The starting design was a nanobody modelled against a largely helical stretch of peptidase M20 from Flavobacteriales, touching it with all three CDR loops. Every structure and change in binding here came from computation, not from the bench.

Target: MEIPDKLKFEYLLSLDNHIETKGIDNRKETMKKIFEITKKIADLGFGEKDIHGITTDEEVYIKYEKWRKANNV

Starting nanobody: QVQLQESGGGLVQPGGSLRLSCAASGSIFRFNIMGWYRQTPGNQRELVATITSGGGTNYADSLKGRFTISRENAENTVYLQMNSLKPEDTAIYYCKYEGFPTGFKTYDYWGQGTQVTVSS

Folding the sequences together gives this model.
Amino acid sequence: MEIPDKLKFEYLLSLDNHIETKGIDNRKETMKKIFEITKKIADLGFGEKDIHGITTDEEVYIKYEKWRKANNV
Amino acid sequence: QVQLQESGGGLVQPGGSLRLSCAASGSIFRFNIMGWYRQTPGNQRELVATITSGGGTNYADSLKGRFTISRENAENTVYLQMNSLKPEDTAIYYCKYEGFPTGFKTYDYWGQGTQVTVSS
């Protein structure tokens, strides 16, 4: 069983958005989005190491970049 | 695990320059914010500069124009160029790697610190 690719991509997008967001209120909103997505992943039975592993998987990153372009995000 | 290796500190005269380096190993050099902080005895660490994996920078207001943060993603290294150094810049400079929350914890790492001393 593996984290769905769409959730992996949404997680990575939430990280990219948070990294580049400025301002305390705006960063609170982007942080809430990160936690929303990690909760969805946790509710599927995955843990901290599985979530962290999304950021270190080169194959996932390549697919994520293609997904971003396809969805204009 | 990320390991941080700092270099470039030392003794310099006022008006001089130093370039600090921080090499990060053990992780993909994406989805992070790297930064430099400094600390004097009896005080909390204070922000000097940060740089995002996308290249966005932030500086402490008092240091703008004298210090420049940069990163070389191909070498997993962040630099701090310090120009026009003053005795008040004397401190231990720390590199920080700021990872992102997984819902359980944040993956933040600190370097060991490198001493910068500005004295005639």

Numbering is sequential along each chain. In CDR1, Arg30 formed a salt bridge with target Glu58 and leaned on Tyr61, while Phe31 nestled among target Leu12, Leu15, Asp16, Ile19, Thr55 and Tyr61. CDR2 hydrogen-bonded to target Glu20, and CDR3 reached from target Tyr11 and His18 across to Glu48 and His52.

The Phe31Tyr variant was predicted to be a weaker binder than the start, and could not be placed reliably. The added hydroxyl may have been hard to accommodate in the phenylalanine's largely nonpolar niche.

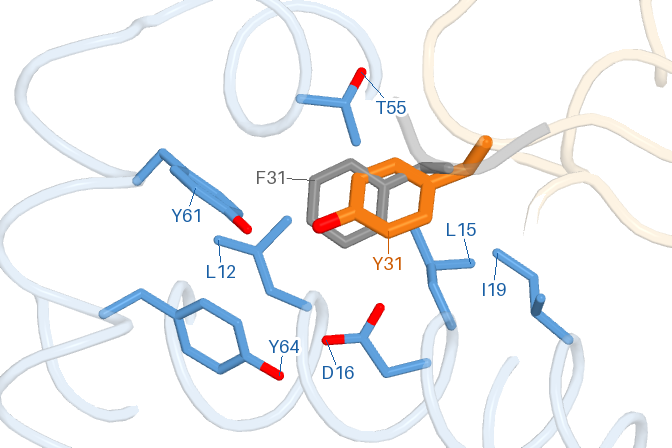
Phe31Tyr near target Leu12, Leu15 and Ile19, with the old side chain gray, the new one orange and target residues blue. Dashes in these pictures mark polar contacts in a single prediction; the text counts only contacts that most of the models share.

With Phe100Tyr, Phe104Pro and Tyr107Phe together, the modelled interaction was disfavoured and the pose uncertain. Phe100 had touched target Leu15, His18 and Ile19, Phe104 had met Gly47 and Glu48, and Tyr107 had hydrogen-bonded to Glu48. Losing that bond or constraining the loop with proline could have mattered, but neither was isolated.

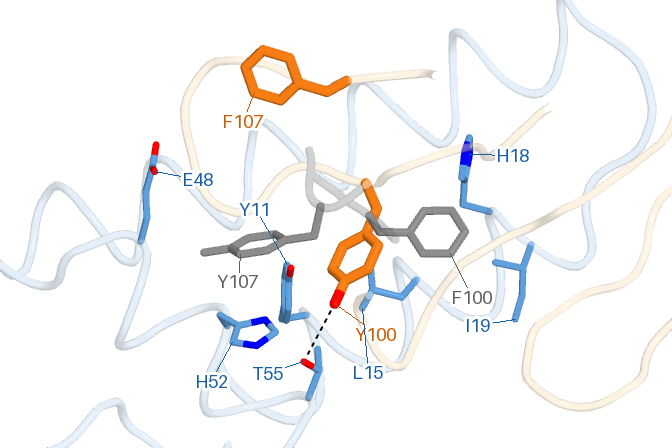
Phe100Tyr and Tyr107Phe near target His18, Ile19, Glu48 and His52.

Combining Phe100Ser, Pro101Leu and Phe104Thr reduced predicted affinity and left no dependable pose. Pro101 had contacted target Met31 and Phe35, with a backbone hydrogen bond to Tyr11. Replacing it while shrinking both aromatics plausibly spoiled the fit of CDR3.

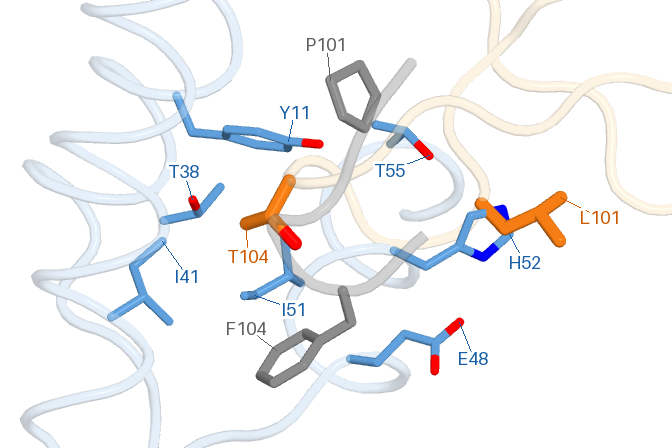
Phe104Thr and Pro101Leu laid onto the earlier pose, near target Tyr11, Glu48 and His52.

Per the model, Gly54His probably impaired recognition, and the placement became unclear. The glycine backbone had hydrogen-bonded to target Glu20, a close approach that may have left little room for a side chain.

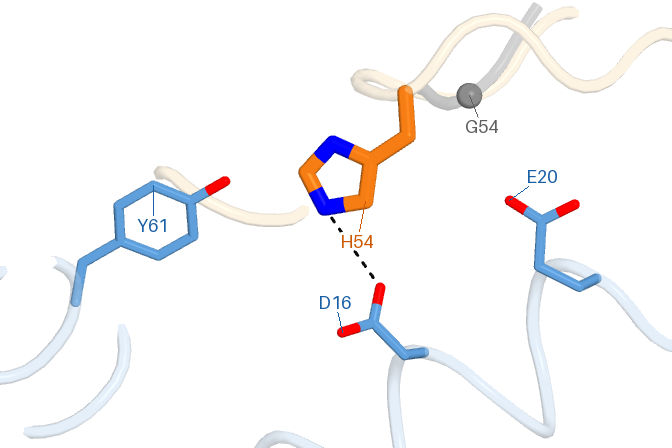
Gly54His near target Asp16, Glu20 and Tyr61.

The Thr52Lys variant was a much weaker binder in the prediction, with no settled pose. Threonine had rested against target Ile19 and hydrogen-bonded to Glu20. Lysine suited the glutamate's charge, but presumably could not reproduce that compact fit.

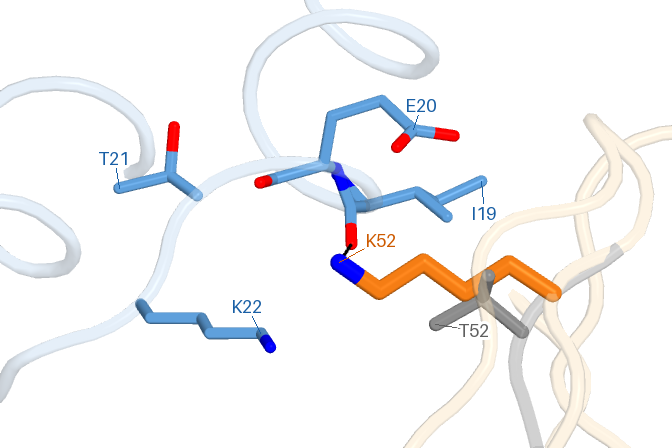
Thr52Lys near target Ile19, Glu20 and Lys22.

Under Ser27Lys, the computed interaction was essentially unaffected. Serine had only grazed target Thr56, and lysine found no lasting partner. Contacts appeared elsewhere, including binder Ile33 with target Ile19, but brought no net benefit, so the mutation was not kept.

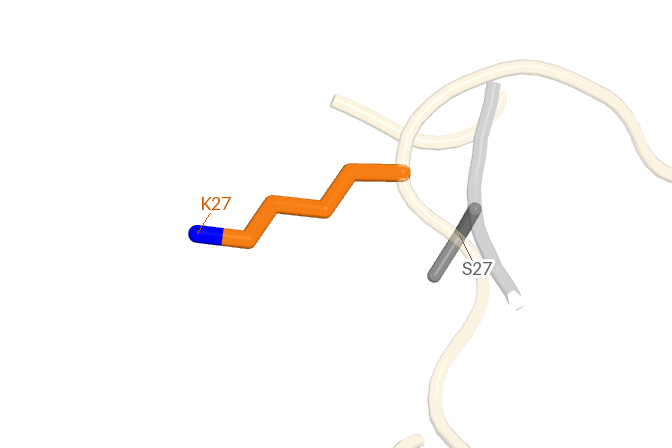
Ser27Lys with the old binder laid onto the variant's pose, and no target residue near enough to draw.

Ile28Leu was roughly affinity-neutral in the model. Isoleucine had no stable contact and leucine just brushed target Thr56, suggesting a peripheral position. Despite a new salt bridge from binder Glu98 to target Arg27, the start remained the best design so far.

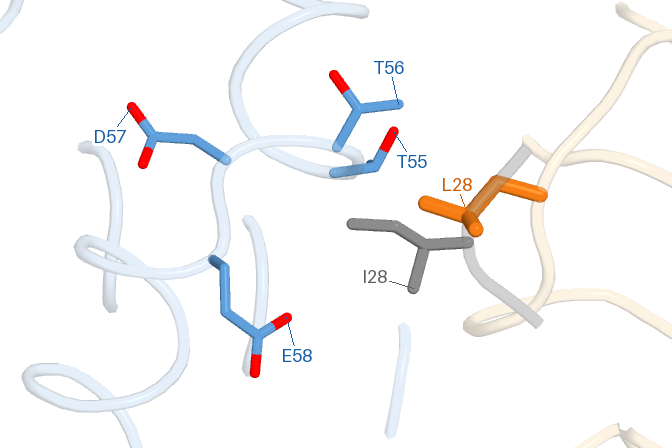
Ile28Leu near target Thr55, Thr56 and Glu58.

According to the model, Arg30Met probably impaired recognition severely, and no trustworthy pose emerged. Methionine kept a long side chain that might have lain against target Tyr61, but had no charge to pair with Glu58.

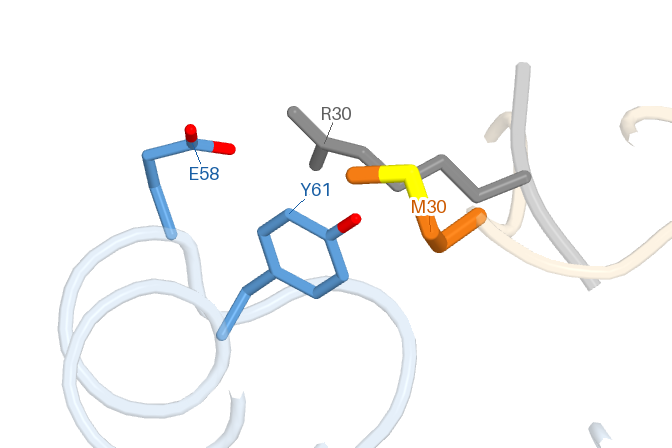
Arg30Met laid onto the earlier pose, near target Glu58 and Tyr61.

The Arg30Gly variant was predicted to bind more weakly than the start, with an unresolved placement. It too gave up the salt bridge, the likely common cause. The contacts did not explain why removing the side chain cost less than methionine.

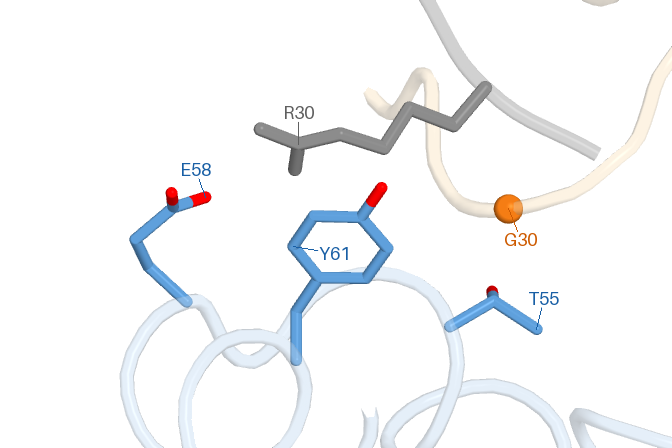
Arg30Gly laid onto the earlier pose, near target Thr55, Glu58 and Tyr61.

With Ser53Met, the modelled interaction was strongly disfavoured and the pose ill-defined. Serine had only skimmed target Ile19, so a lost contact seemed less likely than methionine crowding the CDR2 turn.

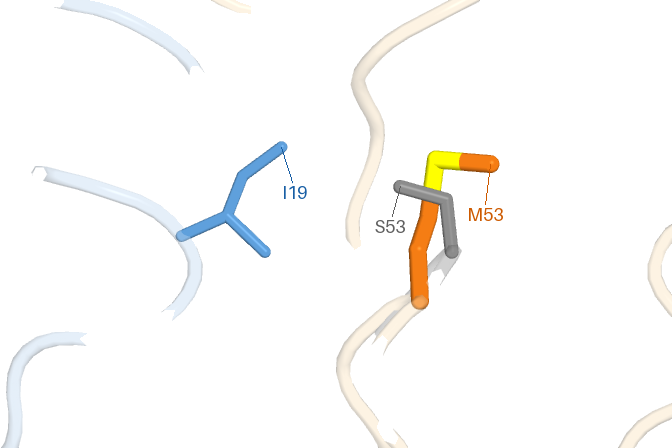
Ser53Met beside target Ile19.

Together, Phe100Tyr, Pro101Gly and Phe104Val greatly enhanced predicted affinity. Tyr100 stayed against target His18 and Ile19, left Leu15 and added a hydrogen bond to Arg27. Gly101 made a backbone hydrogen bond to target His52 in place of proline's to Tyr11. Val104 sat against target Met31, Ile34 and Phe35, a hydrophobic patch that suited it, whereas phenylalanine had been beside Glu48. Binder Ile33 and Asn58 also gained contacts with target Ile19 and Lys22, respectively.

Glycine's flexibility may have let the loop rearrange, but no mutation could be credited alone, and Phe100Tyr had fared poorly in different company. This became the best design so far.

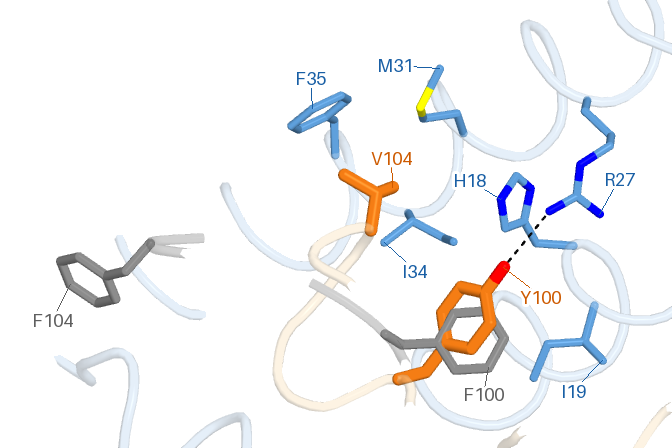
Phe104Val and Phe100Tyr near target His18, Arg27, Met31 and Phe35, with the old binder laid onto the variant's pose.

Added to that design, Thr102Ile probably enhanced recognition in the model and was carried forward. Threonine had touched target Glu48 and Ile51, while isoleucine lay against Glu48 and His52, perhaps covering their nonpolar portions better. The backbone bond from binder Gly101 switched to target Tyr11, and binder Arg30 gained a hydrogen bond to the backbone of target Thr55.

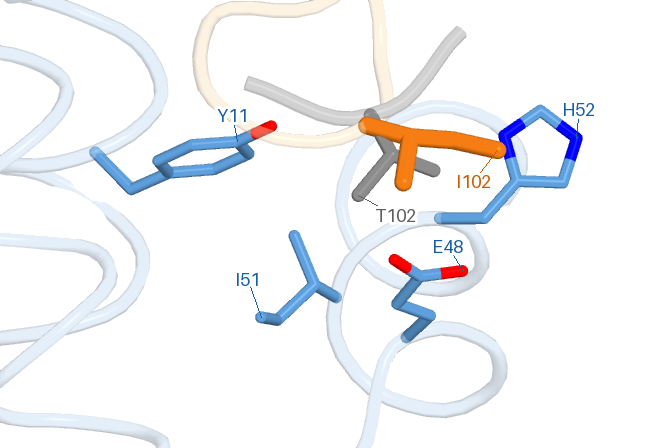
Thr102Ile near target Glu48, Ile51 and His52.

The Tyr107Phe variant, set against the best design so far, was a stronger predicted binder and was also kept. Tyr107 had already lost its original hold on target Glu48, and phenylalanine made no persistent contact either, so the contacts did not explain the gain.

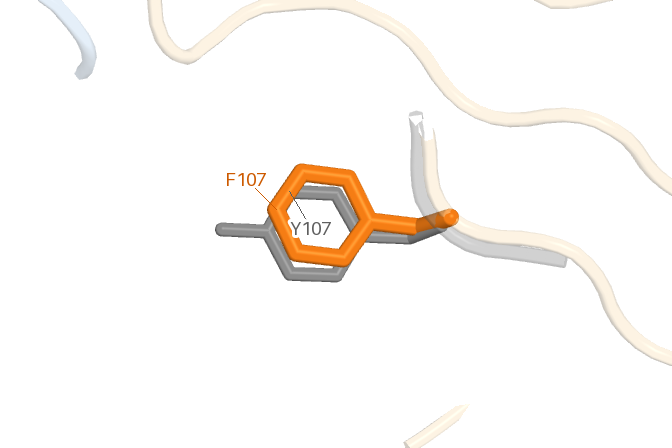
Tyr107Phe, with no target residue near enough to draw.

Under Arg30Glu, the computed interaction was heavily disfavoured, with no reliable placement. Arginine had been engaging target Thr55, Glu58 and Tyr61. Glutamate could not donate the hydrogen bond and probably repelled Glu58.

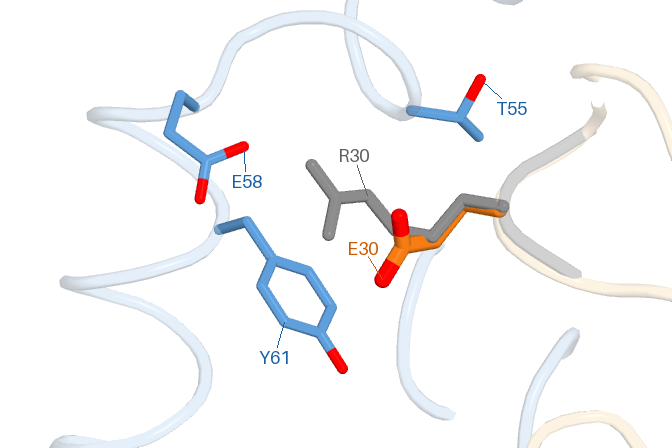
Arg30Glu laid onto the earlier pose, near target Thr55, Glu58 and Tyr61.

The combination of Phe29Tyr, Gly56Glu and Gly103Thr sharply reduced predicted affinity and left the pose in doubt. Phe29 and Gly56 had lightly touched target His52 and Glu20, respectively, while the Gly103 backbone had hydrogen-bonded to Tyr11. Repulsion near Glu20 and crowding near Tyr11 were both possible causes.

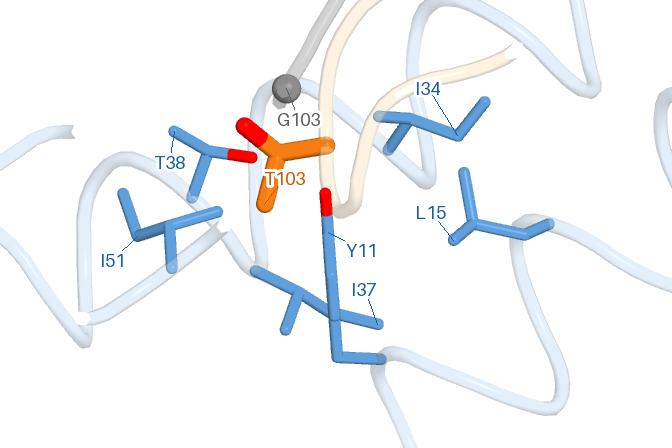
Gly103Thr laid onto the earlier pose, near target Tyr11, Leu15 and Ile34.

Per the model, Phe31Asp with Gly54Asn and Gly103Glu probably impaired recognition badly, and no convincing pose was found. Aspartate put a negative charge into a leucine-lined site beside target Asp16, while the other mutations replaced glycines near target Glu20 and Tyr11. Any of them might have been responsible.

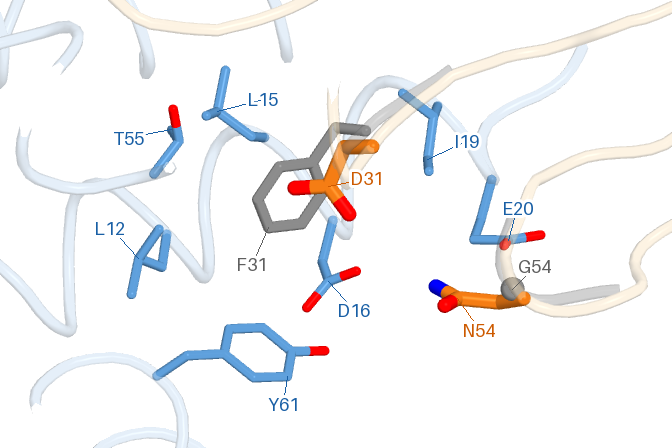
Phe31Asp and Gly54Asn laid onto the earlier pose, near target Leu15, Asp16 and Glu20.

The variant carrying Phe31Ile, Ile33Met and Thr57Gly was predicted to be a far weaker binder, in a shifted pose. Ile31 kept target Leu12 and Leu15 and reached Tyr64, but lost Asp16, Ile19 and Thr55. Met33 added target Leu15 to its Ile19 contact, and Gly57 lost threonine's backbone bond to Lys22. Binder Thr50 and Asn58 found new hydrogen bonds, apparently too little compensation for Arg30 losing its bond to target Thr55 and Thr52 losing its bond to Glu20.

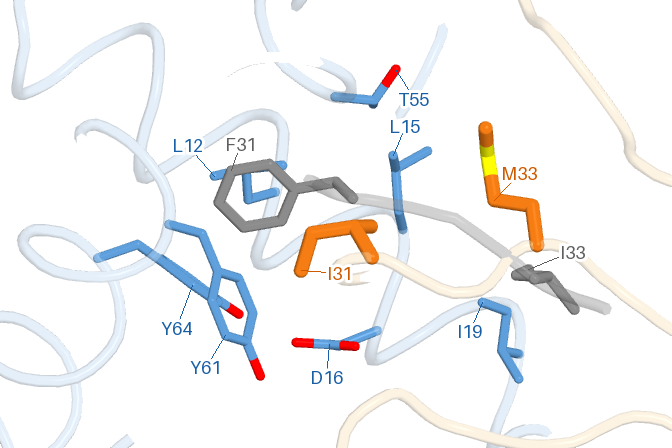
Phe31Ile and Ile33Met near target Leu12, Leu15 and Ile19, with the old binder laid onto the variant's pose.

With Gly101Arg, the modelled interaction was strongly disfavoured and the placement uncertain. Glycine had bonded to target Tyr11 through its backbone. Proline had fitted in the original loop, but a long, charged side chain was probably too much for this spot.

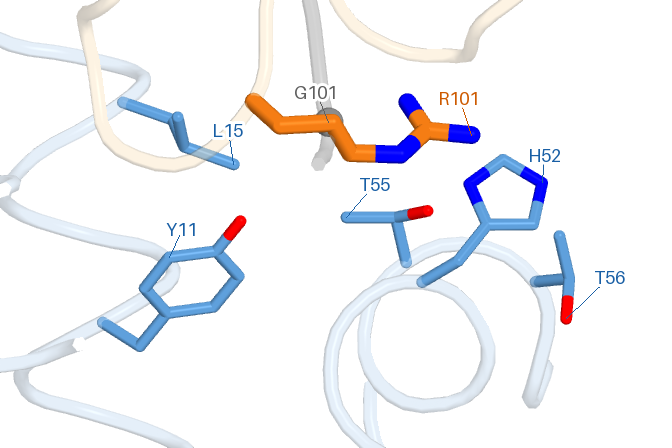
Gly101Arg laid onto the earlier pose, near target Tyr11, Leu15 and His52.

Arg30Asn, Thr52Ser and Ile102Pro together cut predicted affinity steeply, leaving no credible pose. They removed the charge facing target Glu58, trimmed a methyl near Ile19 and constrained the loop beside Glu48 and His52. The result agreed with the other Arg30 replacements, though the effects could not be separated.

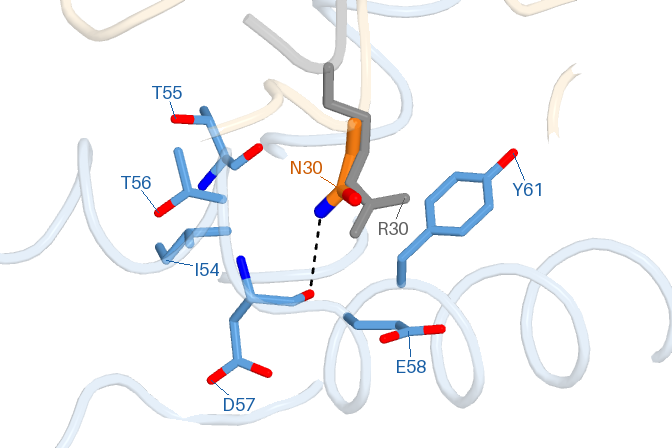
Arg30Asn near target Thr55, Glu58 and Tyr61.

The best design overall carried Phe100Tyr, Pro101Gly, Thr102Ile, Phe104Val and Tyr107Phe, all in CDR3. It was predicted to bind far better than the start, with a confidently modelled interface.

Final nanobody: QVQLQESGGGLVQPGGSLRLSCAASGSIFRFNIMGWYRQTPGNQRELVATITSGGGTNYADSLKGRFTISRENAENTVYLQMNSLKPEDTAIYYCKYEGYGIGVKTFDYWGQGTQVTVSS

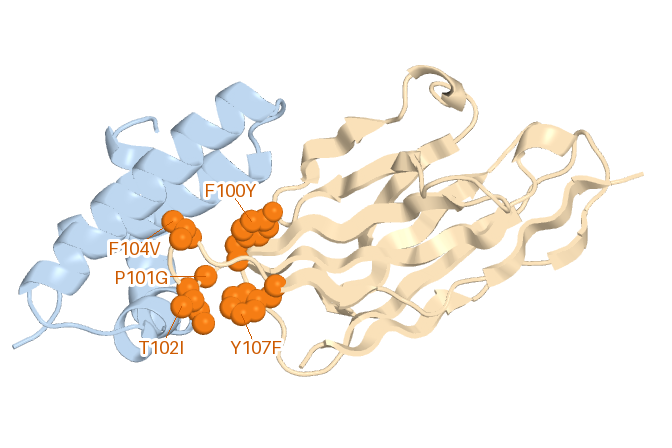
The final complex, with the target pale blue, the binder pale orange and side chains that differ from the start as orange spheres.

For this target, the predictions favoured arginine at binder position 30 to pair with target Glu58, phenylalanine at 31 for the Leu12, Leu15 and Ile19 patch, and a compact Thr52, Ser53 and Gly54 turn beside target Ile19 and Glu20. Binder Ile33 against target Ile19, and Thr57 and Asn58 at target Lys22, extended that surface.

In CDR3, they favoured a set that worked together: Tyr100 bonding to target Arg27, glycines at 101 and 103 presenting backbone to target Tyr11, and Val104 on the target's Met31, Ile34 and Phe35 patch. Alongside these came hydrophobic Ile102 against target Glu48 and His52, the retained Lys105 salt bridge to Glu48, and phenylalanine at 107 for reasons that stayed unclear. The predictions argued against removing the positive charge at 30, making 31 more polar, or putting bulky side chains at 52 to 54 or in place of those CDR3 glycines.